Tuning a nanobody against a Nitrobacteraceae membrane protein

The starting design is a 118-residue nanobody with no settled way of sitting on its target, a membrane protein from Nitrobacteraceae. All structures and binding outcomes here are predictions, with no laboratory measurements behind them.

The target, possibly one domain of the full protein: MALFTVQPTELDRRVAQTIARHTNAALENVTETLTWGADEHVLFAAAVAWWLHSRRRDPPQRRYGDHILATTIVSTVLPHVLKKLVNQERPDRETAIGHKNGIPVSGRRLDAFPSGHAVHIGALASAASLLPGGQRRIAWALSGLLVTTRVVLLAHWVSDVAAGLAIGAITERLLRPFTLRPPSRPPRVRRRSPRRKEKITF

The starting nanobody: QVQLQESGGGLVQAGGSLRLSCAASGSISSTDTMGWYRQAPGKEREFVAAIDGDGNADYADSVKGRFTISRDNAKNTVYLQMNSLKPEDTAVYYCAVAPQIYPRPAYWGQGTQVTVSS

In silico complex, binder last:
């Protein structure tokens, strides 16, 4: 089914080996807890909640809610498709030293590329560029933290994370013209100029 | 850089009408979205209406049916026709331009006062 097998780079291996040597079970436990913030089900639920809240807001906020939901849906689907096209072994199978007694913490062995968490994070970070300064800064700080958890857990190579971030950002930018425009003007109401008709009949 | 100049504000009795205009100059694209926000004393600035280069428009729920936004791309000018005005519409009205509509405009005018007396 996969069309390609992709090997990690020399830099990828060096970073993963360094992380494996300098991590321990306590750090891995904290990082596993933190990485749940990037879970696709958690992010999808959050996007739906944001979308529902936005229904009560002004049109600009409603359109942004639509955009976040659409972006999250595409960011969920796209990595699953790409992982079927590319085989790549995850770093926790190559670097057992420095994590839970050599037991890999990530799921599947050959689906490292791209990091699905990084696709979600890249898309949401790119969408956050449209937010007010305080919210934008918080979103970017959380994005950096969550992306780092994937590398520290040895779930993905650094290059998989970088590719995921780029794919996510590009996806978000491509969706903007479809989600962030005002809706098409409704057909003109053929209800006549009220001034003329109302003056005549009243 | 984009400069925005509002006009058309003033004092009007409840039930009356006003037409606001905003002329844009500088590096503006005909595809940019233009719109209006307003700020009443002691309140946060709120969205009123926006129109894109194709004529598609959004309105705040509080003004739908009473306000109409329109645009003259040749003059880079946006208009807000405000009918059936209520005292609640009293505010400073700001013109805004955004290359991407949401959630924040990139450029703002200086504002024009609209006062609706009971």
């Amino acid at each position: 089914m996969a069309l390609f097998t992709v090997q990690p780079t020399e830099l990828d291996r060096r970073v993963a080996q360094t992380i494996a040597r300098h991590t321990n079970a306590a750090l891995e436990n904290v990082t596993e807890t933190l990485t749940w913030g990037a879970d696709e089900h958690v992010l999808f639920a959050a996007a739906v909640a944001w979308w529902l809240h936005s229904r009560r807001r002004d049109p600009p906020q409603r359109r942004y809610g639509d955009h976040i939901l659409a972006t999250t849906i595409v960011s969920t689907v796209l990595p699953h498709v790409l992982k079927k096209l590319v085989n790549q072994e995850r770093p926790d199978r190559e670097t057992a030293i420095g994590h839970k007694n050599g037991i890999p913490v990530s799921g599947r062995r050959l689906d490292a590329f791209p990091s699905g968490h990084a696709v979600h994070i890249g898309a949401l970070a790119s969408a956050a560029s449209l937010l007010p300064g305080g919210q934008r800064r918080i979103a970017w700080a959380l994005s950096g933290l969550l992306v780092t958890t994937r590398v520290v857990l040895l779930a993905h190579w650094v290059s998989d994370v970088a590719a995921g971030l780029a794919i996510g950002a590009i996806t978000e930018r491509l969706l903007r013209p479809f989600t962030l425009r005002p809706p098409s003007r409704p057909p003109r109401v053929r209800r006549r100029s009220p001034r003329r008709k109302e003056k005549i009949t009243f | 850089q984009v400069q925005l100049q509002e006009s058309g504000g003033g004092l009007v009795q409840a039930g009356g009408s006003l037409r606001l205009s905003c002329a844009a100059s500088g590096s503006i694209s005909s595809t940019d979205t233009m719109g209006w926000y307003r700020q009443a004393p002691g309140k946060e600035r709120e969205f009123v209406a926006a129109i894109d280069g194709d004529g598609n428009a959004d309105y705040a729920d509080s003004v739908k049916g009473r306000f109409t936004i329109s645009r003259d791309n040749a003059k880079n000018t946006v208009y807000l026709q405000m009918n059936s005005l209520k005292p609640e519409d009293t505010a400073v009205y700001y013109c805004a331009v955004a290359p991407q509509i949401y959630p924040r405009p990139a450029y703002w005018g200086q504002g024009t006062q609209v006062t609706v007396s009971s």

Residues are numbered sequentially along each chain, not by an antibody scheme. Each round changes the best design so far, called the current lead, and is compared with it.

Round 1 makes Y102→S in CDR3, the nanobody's third binding loop, where the tyrosine has no dependable contacts. Computed binding goes up, and the variant becomes the current lead. The serine hydrogen-bonds to the backbone of target L130, in a helix. Its short side chain probably lets the loop approach where a bulky ring would not fit.

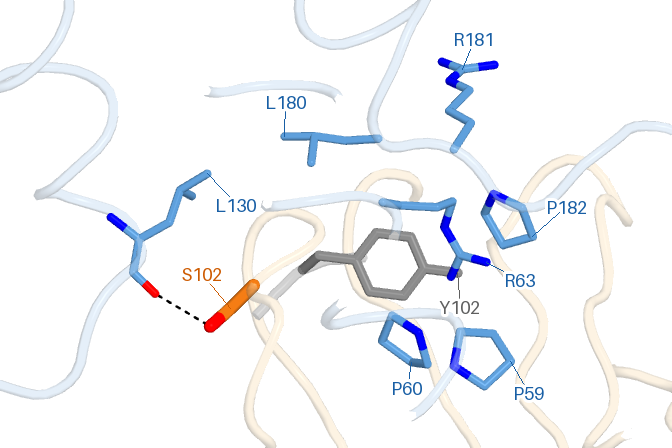
Y102→S near target L130, with the old side chain in gray, the new one in orange and target residues in blue. The close-ups each come from a single predicted structure, whose polar contacts are dashed; only those that persist from model to model count as bonds in the text.

Round 2 tries N56→S/S102→G. In CDR2, N56 rests against target P182, P183 and S184, while S102 bonds to target L130. The modelled interface deteriorates sharply, leaving no clear placement. Glycine removes the hydroxyl and may loosen CDR3, but either change could be responsible.

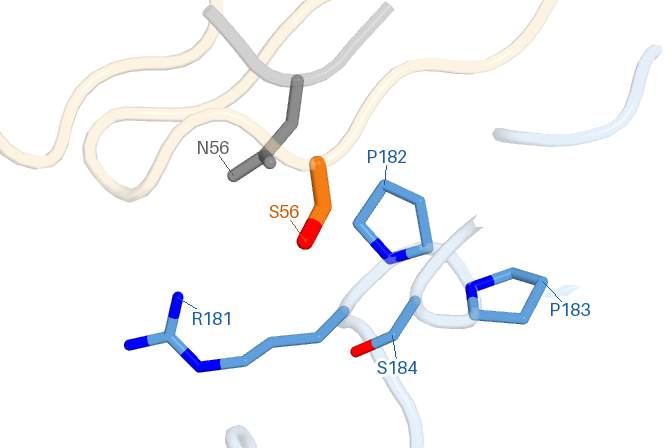
N56→S beside target R181 through S184.

In round 3, N56→Y replaces the same asparagine alongside target P182 to S184. Computed binding goes down, and the nanobody's position becomes uncertain. The ring may be awkward to accommodate with the neighboring binder residues as they are.

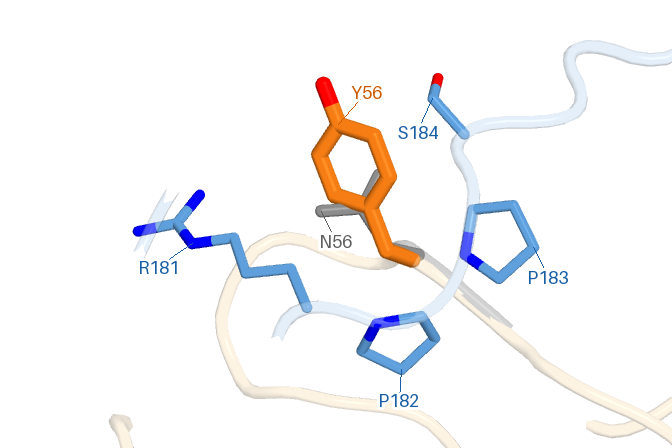
N56→Y laid onto the earlier pose, beside target R181 through S184.

Round 4 brings D58→Y/P103→I. D58 in CDR2 forms a salt bridge with target R63 and touches target P59 and P183. P103 in CDR3 nestles against target Q61, Y64 and L130. Computed binding falls steeply, and no reliable pose remains. Losing the charge pair, the rigid proline or both could explain it.

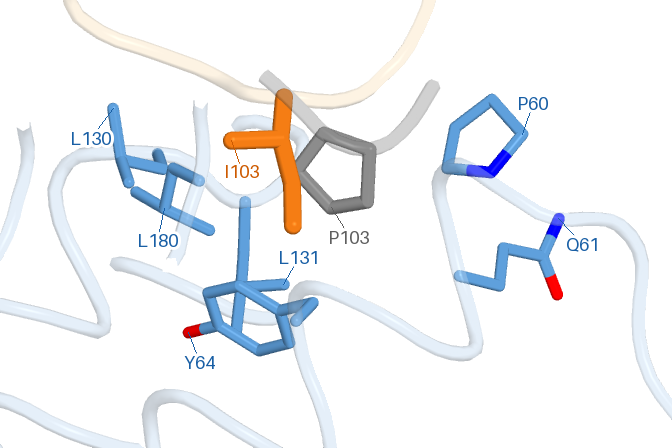
P103→I laid onto the earlier pose, near target Q61, Y64 and L130.

Round 5, N56→G, removes the side chain lying against target P182 to S184. Computed binding is about level, and the current lead stays. Glycine only grazes those residues, and binder D58 loses its contact with target P183. The asparagine's packing therefore seems dispensable.

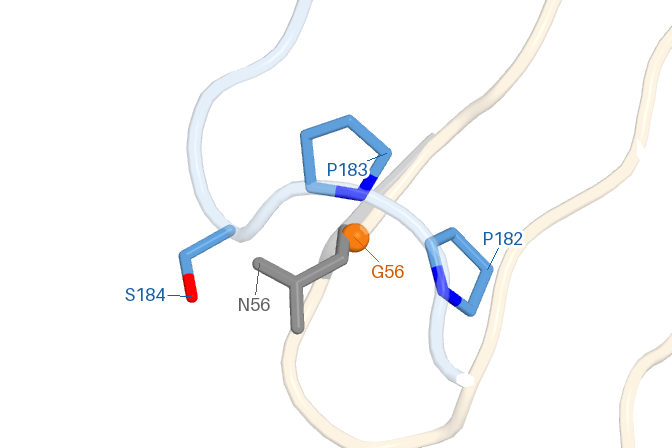
N56→G near target P182, P183 and S184, with the old binder laid onto the new pose.

Round 6 makes A57→M/Q100→F. A57 in CDR2 brushes target P182 and P183, and Q100 in CDR3 just reaches target L130 and R176. The modelled interface deteriorates badly and loses its defined arrangement. Light contact need not mean spare room, and either larger side chain may crowd the site.

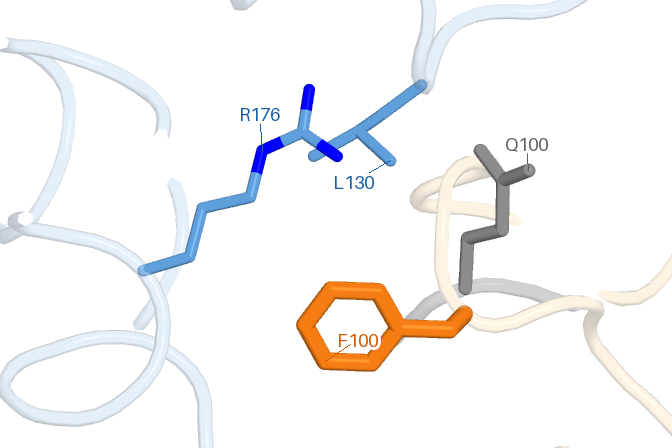
Q100→F laid onto the earlier pose, near target L130 and R176.

Round 7 tests P103→L, at the proline that meets target Q61, Y64 and L130. Computed binding drops a long way, with no dependable pose. Leucine is also nonpolar, so the proline's value likely lies in its compact shape or the way its ring restrains the backbone.

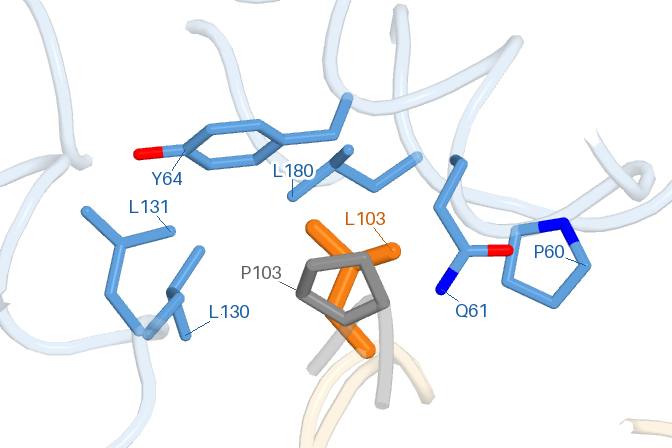
P103→L among target Q61, Y64 and L130.

Round 8 takes N56→S alone, at the contact with target P182 to S184. Computed binding goes down sharply, and the nanobody no longer settles. This change could account for round 2 by itself, leaving the effect of G102 unknown. The contacts do not explain why serine fares so much worse than glycine at position 56.

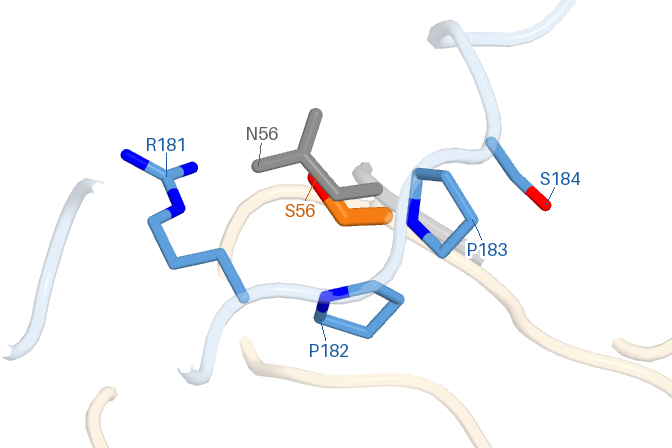
N56→S with target R181, P182, P183 and S184.

Round 9 combines N56→Y/A57→V, where the asparagine lies along target P182 to S184 and the alanine skims the two prolines. Computed binding holds roughly steady, and neither change is kept. Y56 lies against target R181, P182, S184 and R185, while the V57 backbone hydrogen-bonds with target S184. Given round 3, valine appears to offset the tyrosine's cost, perhaps by favoring an extended backbone suited to that bonding.

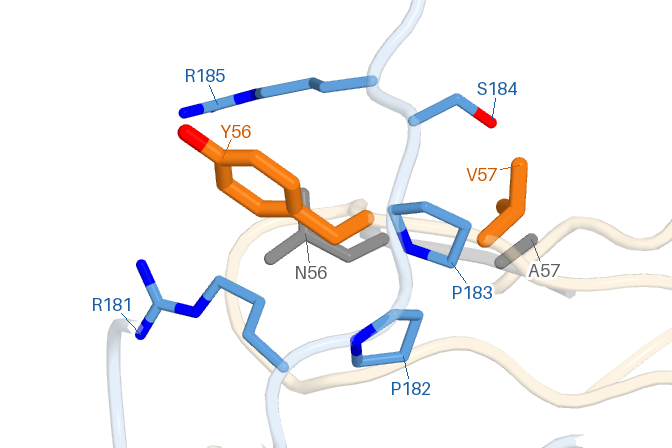
N56→Y/A57→V along target R181 through R185.

Round 10 makes D52→G/P103→L. D52 in CDR2 leans on target P182, and P103 on target Q61, Y64 and L130. The modelled interface deteriorates severely, with no clear docking position. The leucine was very costly alone, so this says little about the glycine.

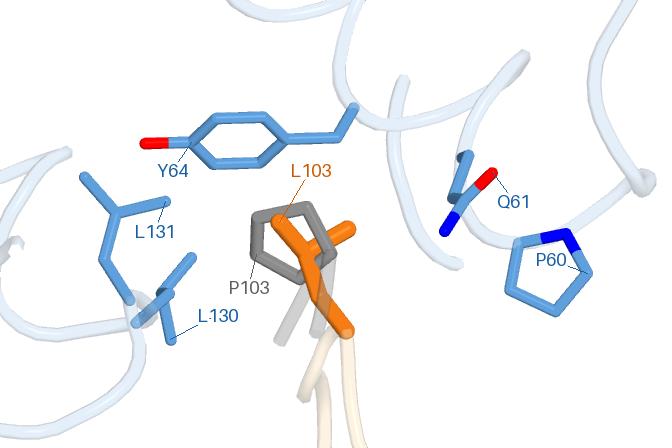
P103→L near target P60, Q61, Y64 and L130.

With P103→N, round 11 puts a polar amide where proline touches target Q61, Y64 and L130. Computed binding falls far, and the pose is unresolved. A polar replacement evidently does not stand in for the ring any more than leucine does.

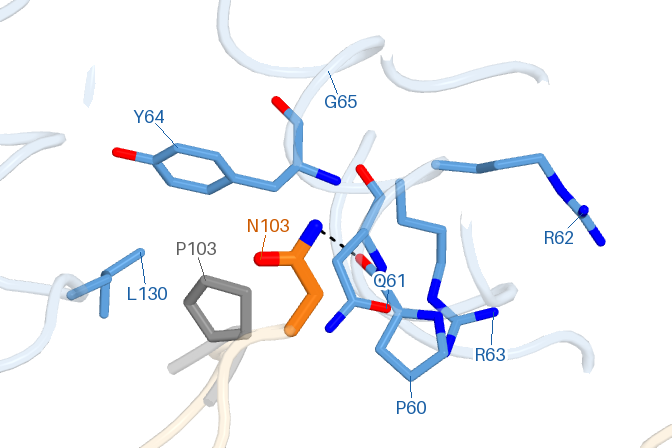
P103→N beside target P60 through G65 and L130.

Round 12 tries P103→M at the same contact with target Q61, Y64 and L130. The result is a large drop in computed binding and no firm placement. Methionine can adapt to many pockets, but probably cannot hold the loop's shape as proline does.

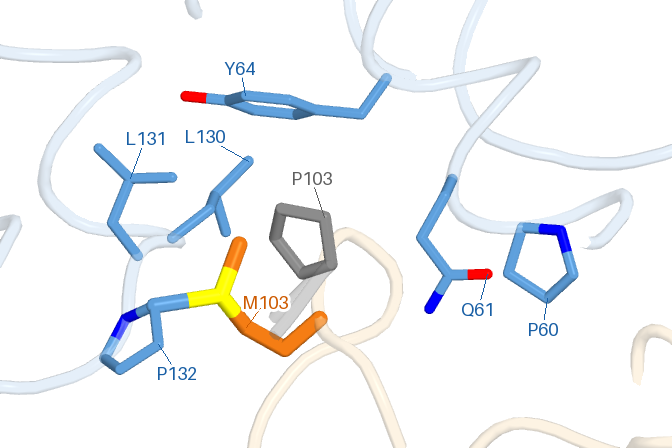
P103→M near target Q61, Y64 and L130 through P132.

Round 13 is T33→S/N56→Y. T33 in CDR1 has no consistent target contact, while N56 sits against target P182 to S184. The modelled interface deteriorates, and its geometry becomes uncertain. This resembles the tyrosine alone, suggesting that S33 does not compensate as V57 seems to.

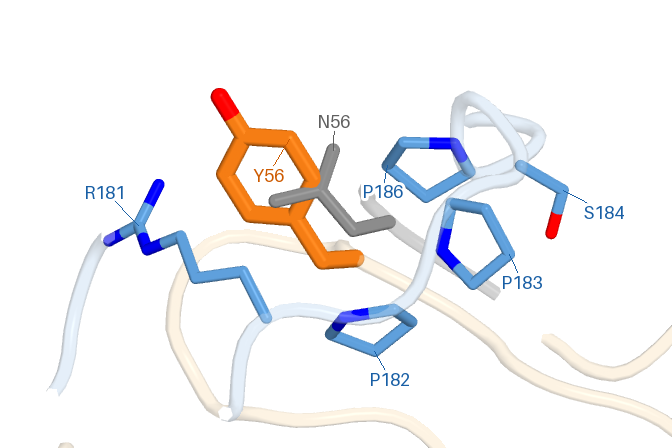
N56→Y beside target R181 through S184 and P186.

In round 14, P103→F offers an aromatic ring to the proline's partners, target Q61, Y64 and L130. Computed binding goes down heavily, without a settled pose. Aliphatic, polar and aromatic replacements have all fared poorly, which points to proline's particular geometry.

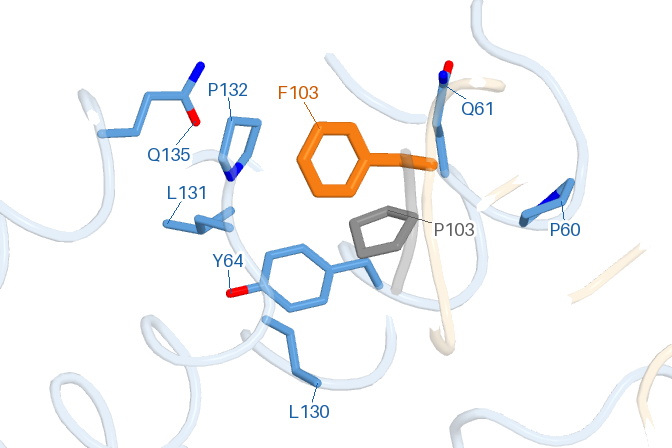
P103→F near target Q61, Y64, L130 and Q135.

Round 15 makes D52→F/D58→F. D52 touches target P182, and D58 pairs with target R63 beside P59 and P183. The modelled interface deteriorates greatly, and no new contacts can be trusted. Trading two acids for bulky rings probably suits this arginine-bearing surface poorly, though their effects cannot be separated.

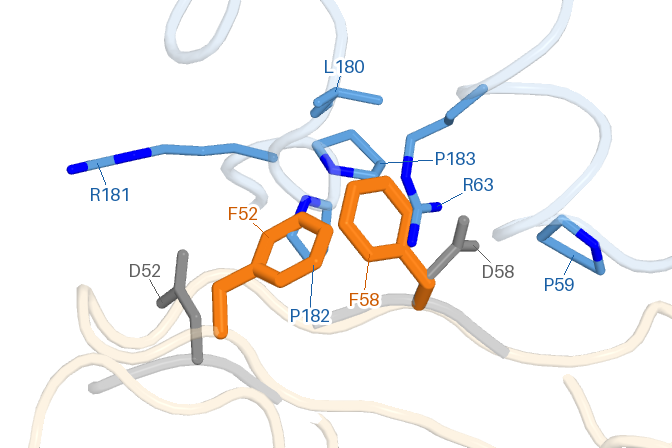
D52→F/D58→F laid onto the earlier pose, near target P59, R63 and R181 through P183.

Round 16 tests S102→R, replacing the serine bonded to the backbone of target L130. Computed binding goes down, and the placement becomes unclear. Like the original tyrosine, arginine may be too large for such a close approach.

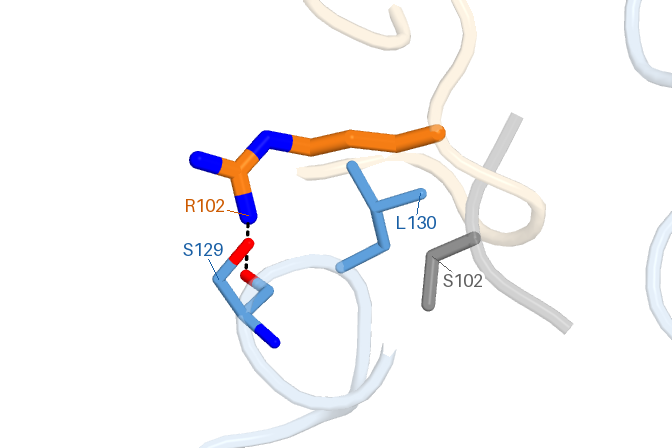
S102→R beside target S129 and L130.

Round 17 brings Y59→F/R104→Y. Binder Y59 in CDR2 grazes target P59, and R104 in CDR3 rests on target P132. Computed binding goes up substantially, and both changes enter the current lead. F59 still makes only glancing contact, but Y104 covers target L131 and P132, and binder P103 gains contact with target P60. An aromatic ring plausibly suits that nonpolar patch better than a charged arginine, although neither change is tested alone.

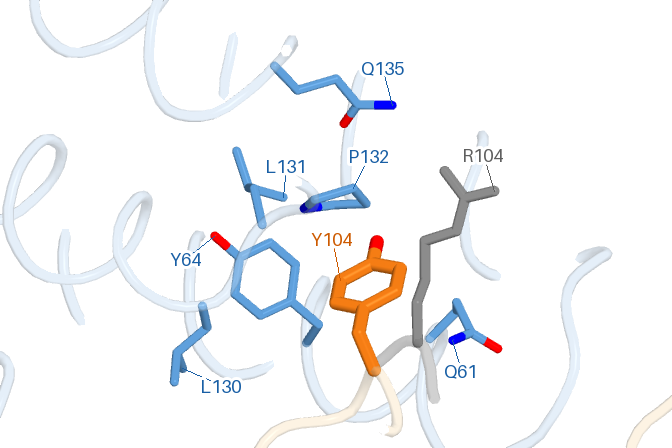
R104→Y near target Q61, L131 and P132.

Round 18 makes I101→Y in CDR3, where isoleucine sits against target R176 and L180. The modelled interface improves, and the change is kept. Tyrosine retains those partners and also reaches target L130 and P177, while binder P103 picks up packing against target Q61. Binder D52 and D54 lose salt bridges to target R181, so the broader packing seems to outweigh those charge pairs.

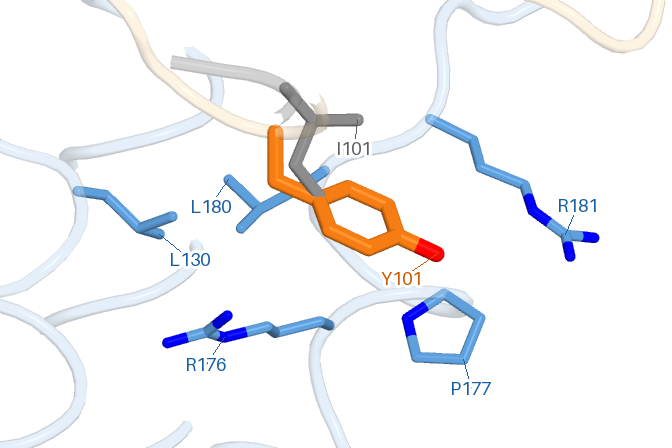
I101→Y among target L130, R176, P177 and L180, with the old binder laid onto the new pose.

The best design overall carries Y59→F/I101→Y/Y102→S/R104→Y. Its computed binding is far above the start's, and its interface is modelled with confidence.

Its sequence: QVQLQESGGGLVQAGGSLRLSCAASGSISSTDTMGWYRQAPGKEREFVAAIDGDGNADFADSVKGRFTISRDNAKNTVYLQMNSLKPEDTAVYYCAVAPQYSPYPAYWGQGTQVTVSS

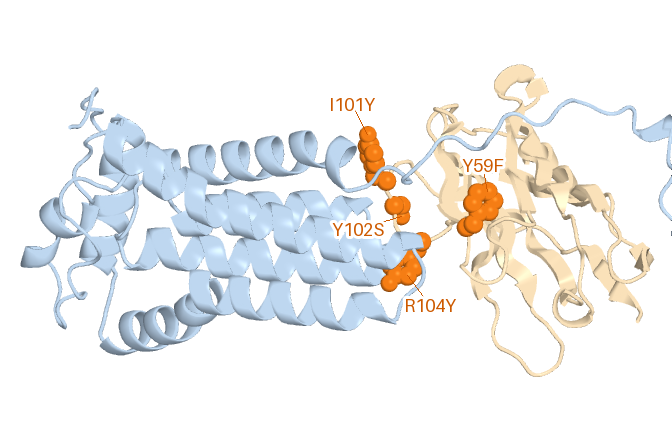
The whole final complex, with the target in pale blue, the binder in pale orange and side chains that differ from the start as orange spheres.

Against this target, the predictions favor a CDR3 with a compact center between two aromatic rings. Binder Y101 spreads across target L130, R176, P177 and L180, and Y104 across target Q61, L131 and P132. Between them, a small hydrogen-bonding serine at 102 reaches the backbone of target L130. Proline at 103 fits against target Q61, Y64 and L130, with its backbone bonded to that glutamine.

In CDR2, the predictions favor keeping the acidic D58 opposite target R63, and D52 and N56 against target P182, though the two acids are never changed alone. The framework adds contacts that no round probes: binder F47 on target D58 to P60, T68 on target V189, and L11 and L18 around target K199, I200 and F202.

The changes to avoid, on these predictions, are replacing P103, putting a large residue at 102, and using serine at 56 or tyrosine there without V57. Paired bulky replacements at 52 and 58, or at 57 and 100, are also disfavored.